The target was a bacterial glyoxalase/bleomycin resistance/dioxygenase family protein.

Target sequence: MIDVERVDYIRVPVKDIEEAKRFYGELLGLPLNPNSPDEDWVEYEAGNVTLAVMTPHTHDYEFTPLPPGTLALRVADVAEAKAKLEAAGVQVNDMWDSGLCRGAGTRDPSGNPILLHRRYAPYPDGSKP

Starting minibinder: SLLAETTDDGTVKILDPERMLELGRNLTPAETLQEVIDAIRQSDPEKAEALGRSLGVDADEVDEAQLPDQARDFILSIIPGIQ

In silico complex, binder last:
Amino acid sequence: MIDVERVDYIRVPVKDIEEAKRFYGELLGLPLNPNSPDEDWVEYEAGNVTLAVMTPHTHDYEFTPLPPGTLALRVADVAEAKAKLEAAGVQVNDMWDSGLCRGAGTRDPSGNPILLHRRYAPYPDGSKP
Amino acid sequence: SLLAETTDDGTVKILDPERMLELGRNLTPAETLQEVIDAIRQSDPEKAEALGRSLGVDADEVDEAQLPDQARDFILSIIPGIQ
């Protein structure tokens, strides 16, 4: 058995780094890691994991968007987050509610699927999300 | 039991999450979306039509070959996000 401690980062491929900075850093409000390596690889902190926003073509990779469900970003209020994105001109799907969680899907400027997500039901052990 | 319904504000409530997961395992995204729309239609045909318009699909016949990204994203987000 190996002892994994955490997910350090998830690579987020983008077509345009400046456009992505406006989306992730400004619109989503994620803190920039001040030690980000460079202009083609910029790191944003999403709580317990880093989003490593990068341009694949500068690393000899073809652009392919992340699969659906890769980025489920926790927000306090899905309806409020949806409304704020729409006010900024971002299309966001109708909200759904499972009785445990709420969600509303969108895409970043490069076409990566993003889920705005909130579990509001207590966990099975009784703790609150 | 009914799979889904809509609220007054247009939120799609999944009433039977276990069945929803089963459908996602066995059906294509378009077929699964059709099941959701059909369930909504049972209690509110106008809201089923509204969901179709919102997602850019024909609520009477959701076609996998013509499924818009928005509609695909919608249904695929529900399956992994239920929990």
């Amino acid at each position: 058995m190996i002892d994994v401690e955490r997910v350090d980062y998830i690579r987020v491929p983008v077509k345009d780094i400046e456009e992505a900075k406006r989306f992730y850093g400004e619109l989503l409000g994620l803190p920039l890691n001040p030690n980000s390596p460079d202009e083609d690889w910029v790191e944003y902190e999403a709580g317990n994991v880093t989003l490593a926003v990068m341009t694949p073509h500068t690393h000899d990779y073809e652009f392919t968007p992340l699969p659906p469900g890769t980025l489920a970003l926790r927000v306090a209020d899905v309806a409020e987050a949806k409304a704020k994105l729409e006010a900024a001109g971002v299309q966001v799907n109708d909200m759904w509610d499972s009785g445990l969680c709420r969600g509303a899907g969108t895409r970043d400027p490069s076409g990566n699927p993003i889920l705005l997500h909130r579990r509001y039901a207590p966990y099975p052990d009784g703790s609150k999300p | 039991s009914l799979l889904a319904e809509t609220t007054d504000d247009g939120t799609v409530k999944i009433l039977d999450p276990e069945r929803m997961l089963e459908l996602g395992r066995n059906l294509t995204p378009a077929e699964t979306l059709q099941e959701v729309i059909d369930a909504i239609r049972q209690s509110d045909p106008e809201k089923a039509e509204a969901l179709g318009r919102s997602l850019g699909v024909d609520a009477d016949e959701v076609d996998e070959a013509q499924l818009p990204d928005q509609a695909r994203d919608f249904i695929l987000s529900i399956i992994p996000g239920i929990q």

All structures and outcomes here were computed, with each verdict coming from a predicted interface rather than an experiment.

## Mutant 1: K13R and P45E

In the starting binder, the first template, Lys13 on strand 2 grazed target Asp97, and Pro45 on helix 3 had no lasting target contact. The mutant ranked far worse. It could not be placed reliably on the target, and neither mutation could be blamed alone.

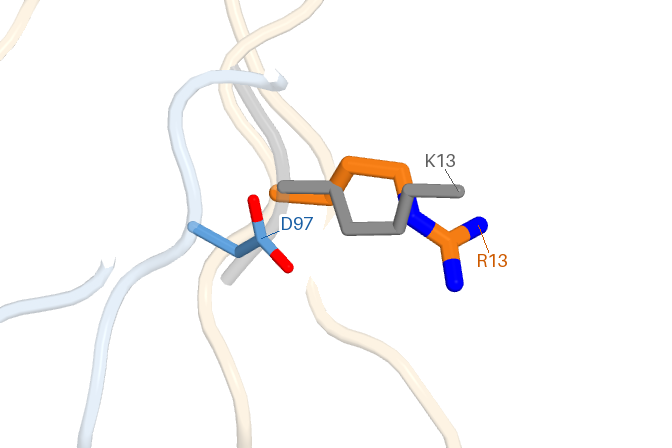
K13R beside target Asp97, with the old side chain gray, the new one orange and the target blue. Each close-up shows one of several predicted models, with close polar atoms joined by dashes; some don't hold up in repeat predictions, and the text doesn't count them.

## Mutant 2: T6V and V12I

Binder Thr6 on strand 1 made no stable target contact, while Val12 on strand 2 formed backbone hydrogen bonds with target Met95 and Asp97. The pair outperformed the template in silico and replaced it. Ile12 kept those bonds and added packing against target Trp96, although binder Phe74 lost its packing with target Asp94. The extra methyl group plausibly suited the indole ring, but T6V may also have contributed.

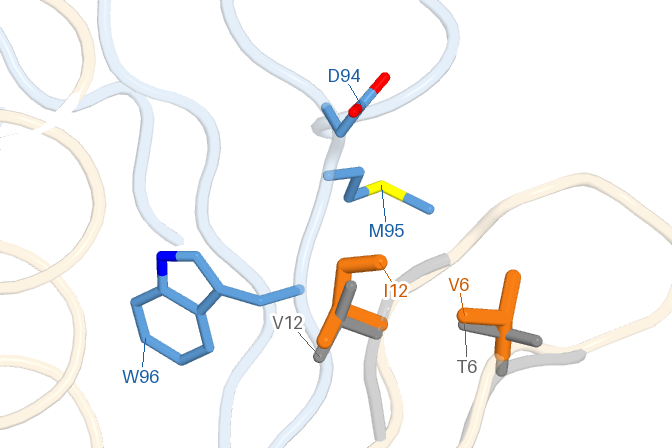
V12I and T6V, with target Asp94, Met95 and Trp96.

## Mutant 3: E35H and P80D

Neither Glu35 on binder helix 2 nor Pro80 on helix 4 consistently touched the target. This mutant came out ahead in the prediction and became the template. Asp80 only brushed target Gly69, His35 found no partner, and binder Gln83 lost a backbone hydrogen bond to target Arg119, so the contacts did not explain the gain.

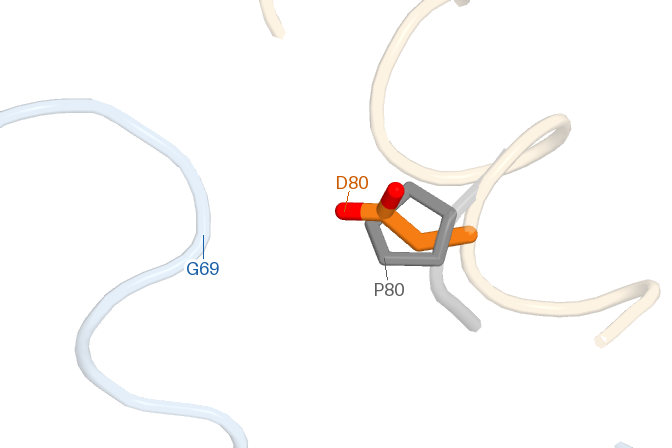
P80D near target Gly69.

## Mutant 4: I12V

This reversion shortened binder Ile12, which bonded to the target backbone and rested against target Trp96. It ranked about level, and the template kept isoleucine. Val12 preserved both backbone bonds without the Trp96 packing, suggesting that this contact mattered little by itself.

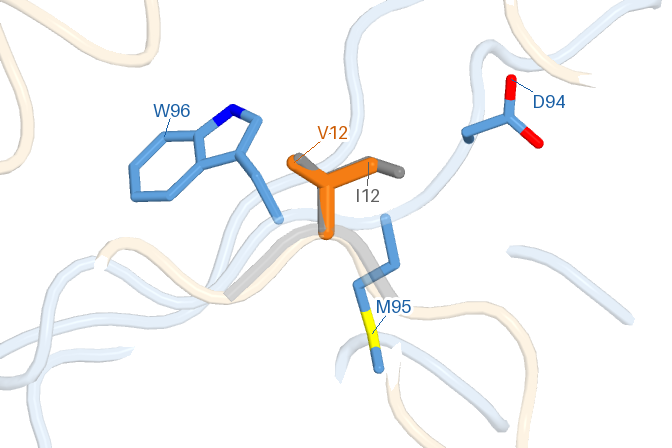
I12V with target Asp94, Met95 and Trp96.

## Mutant 5: I14E and F74L

Binder Ile14 on strand 2 shared a backbone bond with target Asp97 and packed against Ser98; binder Phe74 on helix 4 skimmed target Asn93, Asp94 and Trp96. The mutant underperformed badly in silico. Glu14 retained the old contacts and Leu74 met target Asn93, but binder Ser54 lost its hydrogen bond to target Asp94. A carboxylate near acidic Asp97 or the missing aromatic ring could have been responsible.

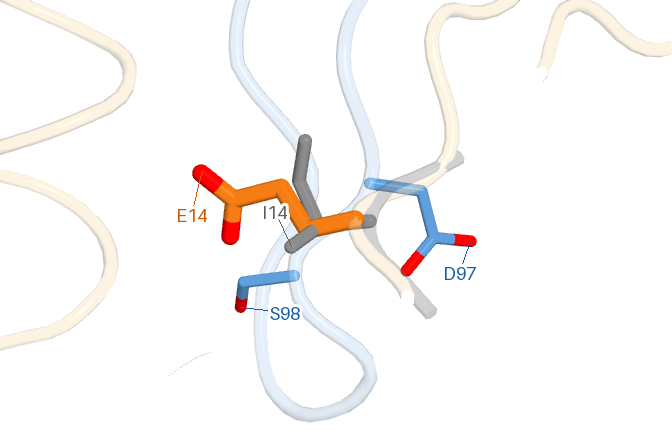
I14E with target Asp97 and Ser98.

## Mutant 6: I14D

Here binder Ile14, the neighbour of target Asp97 and Ser98, was changed alone. The result came out far behind in the prediction, with no dependable binding arrangement. Aspartate is charged and a poor strand former, so it probably could not support the strand as a hydrophobic, beta-branched residue did.

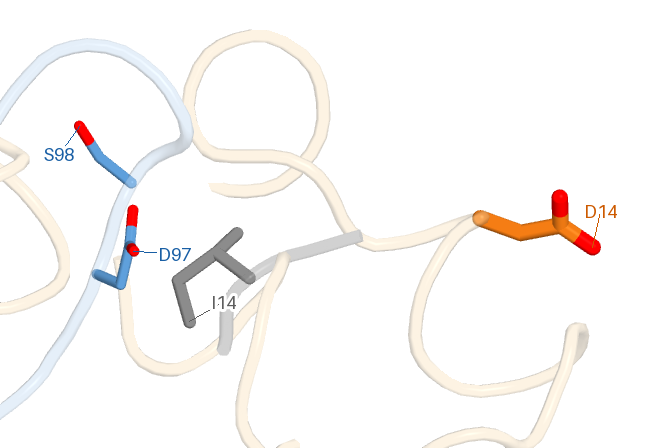
I14D laid onto the template's pose, with target Asp97 and Ser98.

## Mutant 7: T11S and L55N

Binder Thr11 on strand 2 lay against target Met95, Trp96 and Asp97, while binder Leu55 on helix 3 just reached target Asn93. These mutations ranked worse. Ser11 no longer packed against Asp97, Asn55 grazed target Asp94, and binder Asp69 lost its salt bridge to target Arg107. Both changes removed nonpolar surface, which may have loosened the packing.

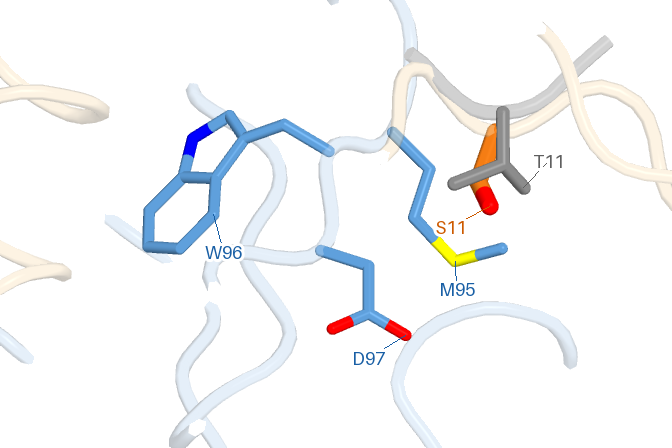
T11S with target Met95, Trp96 and Asp97.

## Mutant 8: A39S

Ala39 on binder helix 2 had no regular contact with the target. Serine ranked better and was carried into the template. It made no steady contact either, but backbone hydrogen bonds returned between binder Gly81 and target His117 and between binder Ile82 and target Ser98, where packing also returned. Binder Thr11 lost its packing with target Asp97. The benefit was presumably indirect, perhaps through the seating of helix 4.

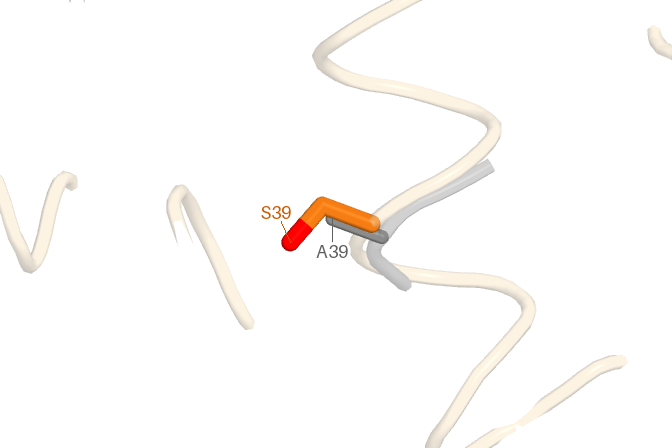
A39S, with no target residue close enough to draw.

## Mutant 9: I12A and F74H

Binder Ile12 and Phe74 leaned on target Trp96 and Asn93, respectively. In the prediction, the mutant fell far behind. Ala12 kept its backbone bonds but lost Trp96, and His74 made only glancing contacts. Binder Gly81 switched its bond from target His117 to Ser98, which binder Ile82 released. Losing two hydrophobic groups likely unsettled the interface, though their shares could not be separated.

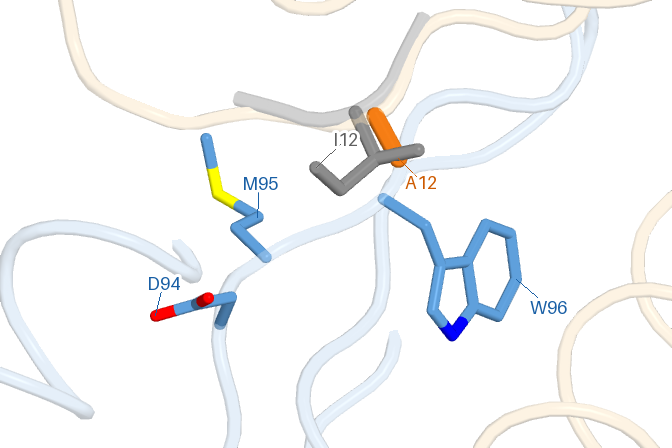
I12A with target Asp94, Met95 and Trp96.

## Mutant 10: D69E and I82M

On binder helix 4, Asp69 formed a salt bridge with target Arg107, and Ile82 bonded to and packed against target Ser98. The ranking was essentially unchanged, so the template stayed. Both new residues reproduced those contacts, though binder Leu76 left target Pro68. Conserving charge at one site and hydrophobicity at the other apparently sufficed.

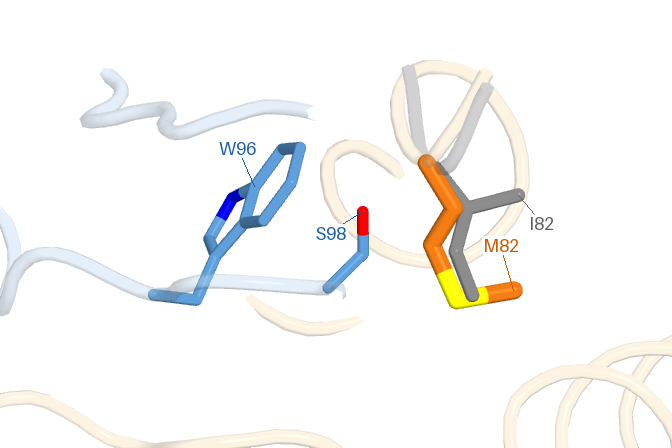
I82M with target Trp96 and Ser98.

## Mutant 11: I14R and D69Y

Binder Ile14 contacted target Asp97 and Ser98, and binder Asp69 paired with target Arg107. This combination ranked far worse. Arg14 held the strand contacts, while Tyr69 touched Arg107 without a salt bridge. Hydrogen bonds from binder Gln70 to target Asn93 and binder Gly81 to target His117 also disappeared. The lost ion pair, the missing isoleucine or both may have been costly.

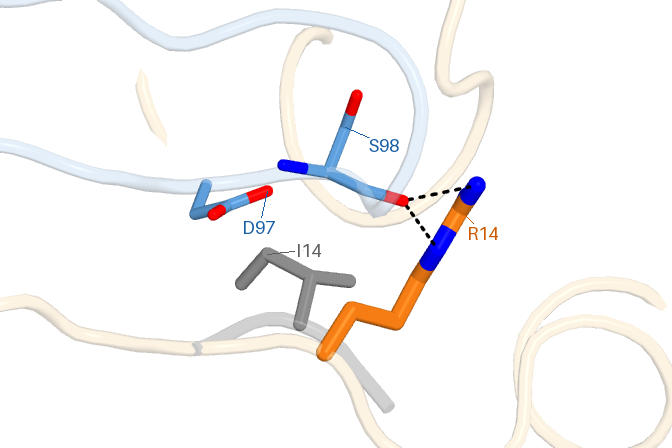
I14R with target Asp97 and Ser98.

## Mutant 12: I12R and D69Y

These mutations replaced binder Ile12, next to target Trp96, and binder Asp69, the partner of target Arg107. In silico, the mutant underperformed by a wide margin. Arg12 traded Trp96 packing for a salt bridge to target Asp94, and Tyr69 spread over target Pro68, Arg107 and Pro113. These gains apparently could not offset losing position 69's salt bridge and the hydrogen bonds of binder Ser54 and Gln70.

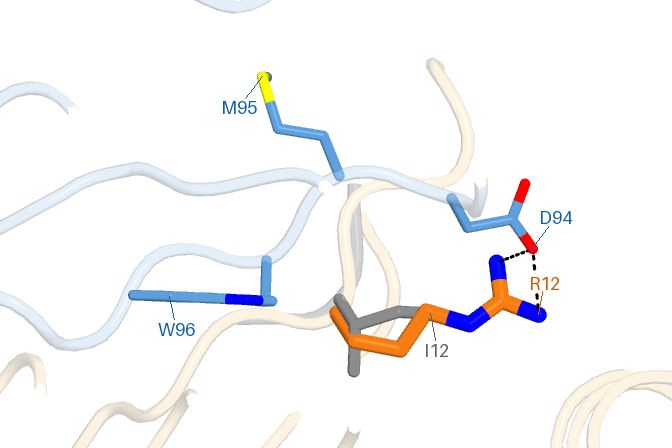
I12R with target Asp94, Met95 and Trp96.

## Mutant 13: I12V and G81A

Binder Ile12 touched target Trp96, and the backbone of Gly81, late in binder helix 4, bonded to target His117. The prediction put the mutant behind. Val12 kept its contacts, whereas Ala81 met Trp96 and lost His117, and binder Ile82 lost its bond to target Ser98. Since I12V had been neutral on the previous template, G81A was the likelier cause, perhaps because a side chain displaced the backbone.

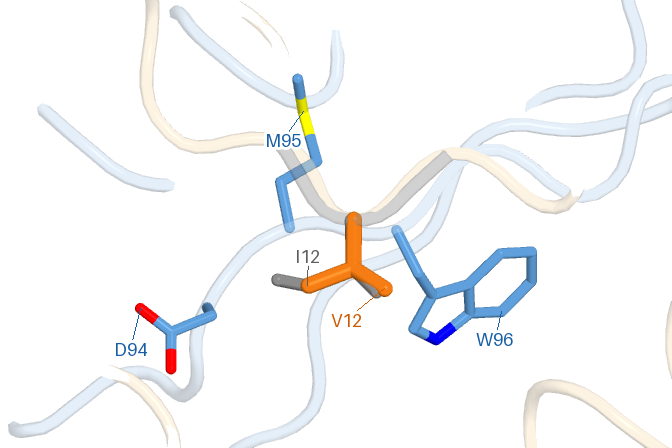
I12V alongside target Asp94, Met95 and Trp96.

## Mutant 14: L76S and G81K

On binder helix 4, Leu76 rested on target Pro68 and Gly81 bonded to target His117. The double mutant ranked worse. Ser76 lost Pro68, while Lys81 lay against target Trp96, Cys101 and His117, with its backbone bonding to target Ser98 instead. The shift again suggested that glycine fitted best, although the missing leucine could also have mattered.

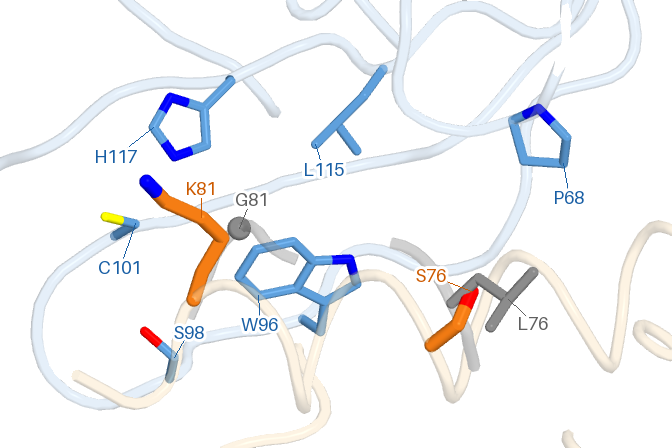
G81K and L76S, with target Pro68, Trp96, Ser98, Cys101, Leu115 and His117.

## Mutant 15: I12M and Q70L

Binder Ile12 packed against target Trp96; Gln70 on binder helix 4 touched target Gln91 and made two hydrogen bonds to Asn93. This pair underperformed in silico. Met12 preserved its contacts, but Leu70 merely packed against Asn93, and binder Ser54 lost its bond to target Asp94. Leucine's lack of a hydrogen-bonding side chain was one plausible cause.

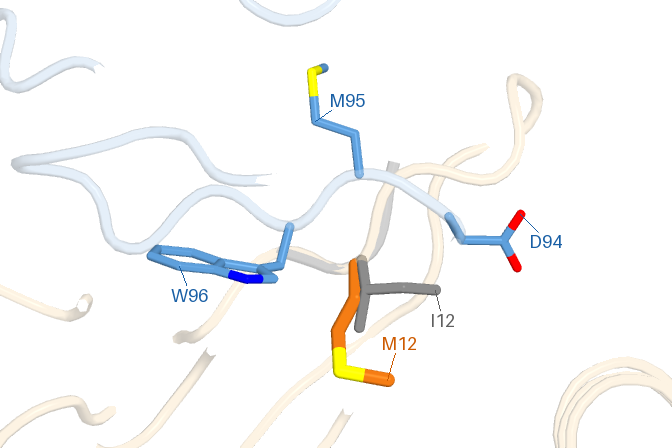
I12M with target Asp94, Met95 and Trp96.

## Mutant 16: P17Y and L55R

Pro17 on binder helix 1 lightly touched target Ser98, as binder Leu55 did target Asn93. The mutant came out behind in the prediction. Tyr17 reached target Leu100 and Arg55 formed a salt bridge with target Asp94, but binder Ser54 and Phe74 let go of Asp94 and Asn93, respectively. The larger side chains may have displaced more useful contacts.

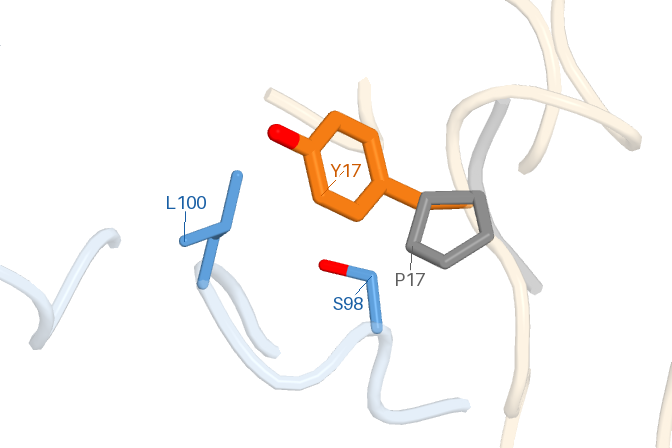
P17Y with target Ser98 and Leu100.

## Mutant 17: K13E

This mutation reversed the charge of binder Lys13, which had only a marginal contact with target Asp97. It ranked far worse and yielded no trustworthy complex. Repulsion from Asp97 was possible but would not explain mutant 1, where arginine kept the charge alongside P45E, so lysine's role remained unclear.

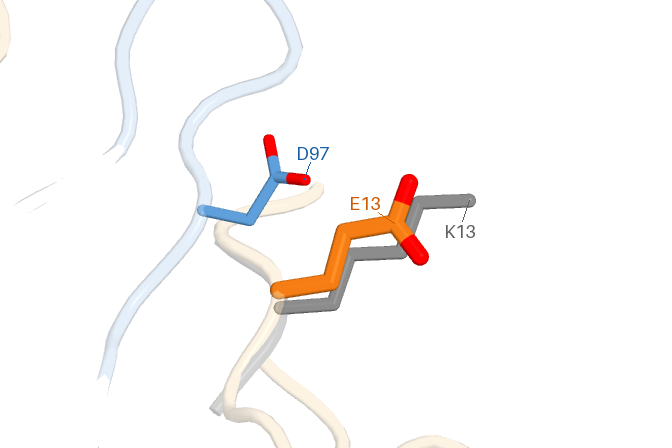
K13E laid onto the template's pose, with target Asp97.

## Mutant 18: I12M and I14M

Binder Ile12 and Ile14 bonded to the target backbone and packed against target Trp96 and Ser98, respectively. The methionine pair underperformed heavily in silico. The strand's backbone bonds survived and Met14 gained packing on target Trp96 and Asp97, but Met12 lost Trp96. Binder helix 4 lost its contact with target Pro68 and its bonds to His117 and Ser98. Flexible, unbranched side chains probably braced the binder less well.

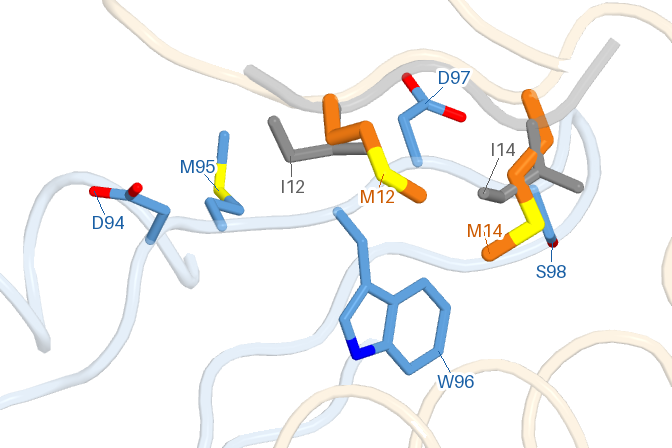
I12M and I14M, with target Asp94 through Ser98.

## Final design

Mutant 8 was the best overall, carrying T6V, V12I, E35H, A39S and P80D, and it ranked far better than the starting binder.

Final sequence: SLLAEVTDDGTIKILDPERMLELGRNLTPAETLQHVIDSIRQSDPEKAEALGRSLGVDADEVDEAQLPDQARDFILSIIDGIQ

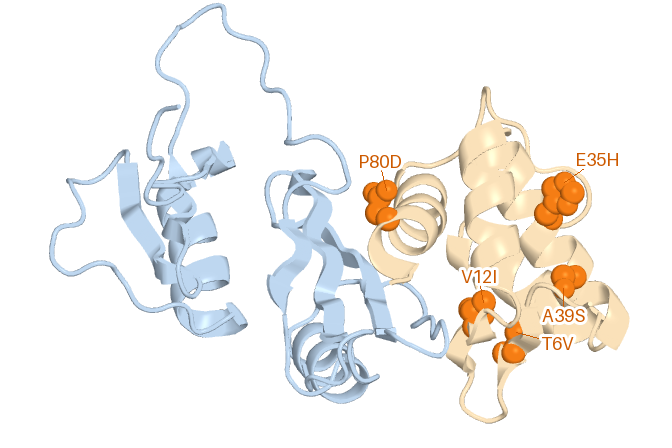
The final complex, with the target pale blue, the binder pale orange and the side chains that differ from the start as orange spheres.

The predictions favored a binder strand paired with the backbone of target Met95 and Asp97, carrying beta-branched side chains: Thr11, isoleucine or valine at 12, and Ile14. Every mutant that changed binder Lys13 or Ile14 ranked far worse, and an acidic residue at either site was enough alone.

On binder helix 4, they favored acidic residues at 69 and 73 facing target Arg107, Gln70 bonding to target Asn93, and Ser77 and Ile78 against target Trp96, although 73, 77 and 78 were never varied. Hydrophobic residues at binder positions 74, 76 and 82, glycine at 81, and Ser54 bonded to target Asp94 rounded out the preferred interface.

They disfavored mutants that trimmed hydrophobic contacts or added bulk at the expense of existing hydrogen bonds and salt bridges, though that evidence came from paired mutations. The gains came with a largely conserved interface and changes mostly outside it.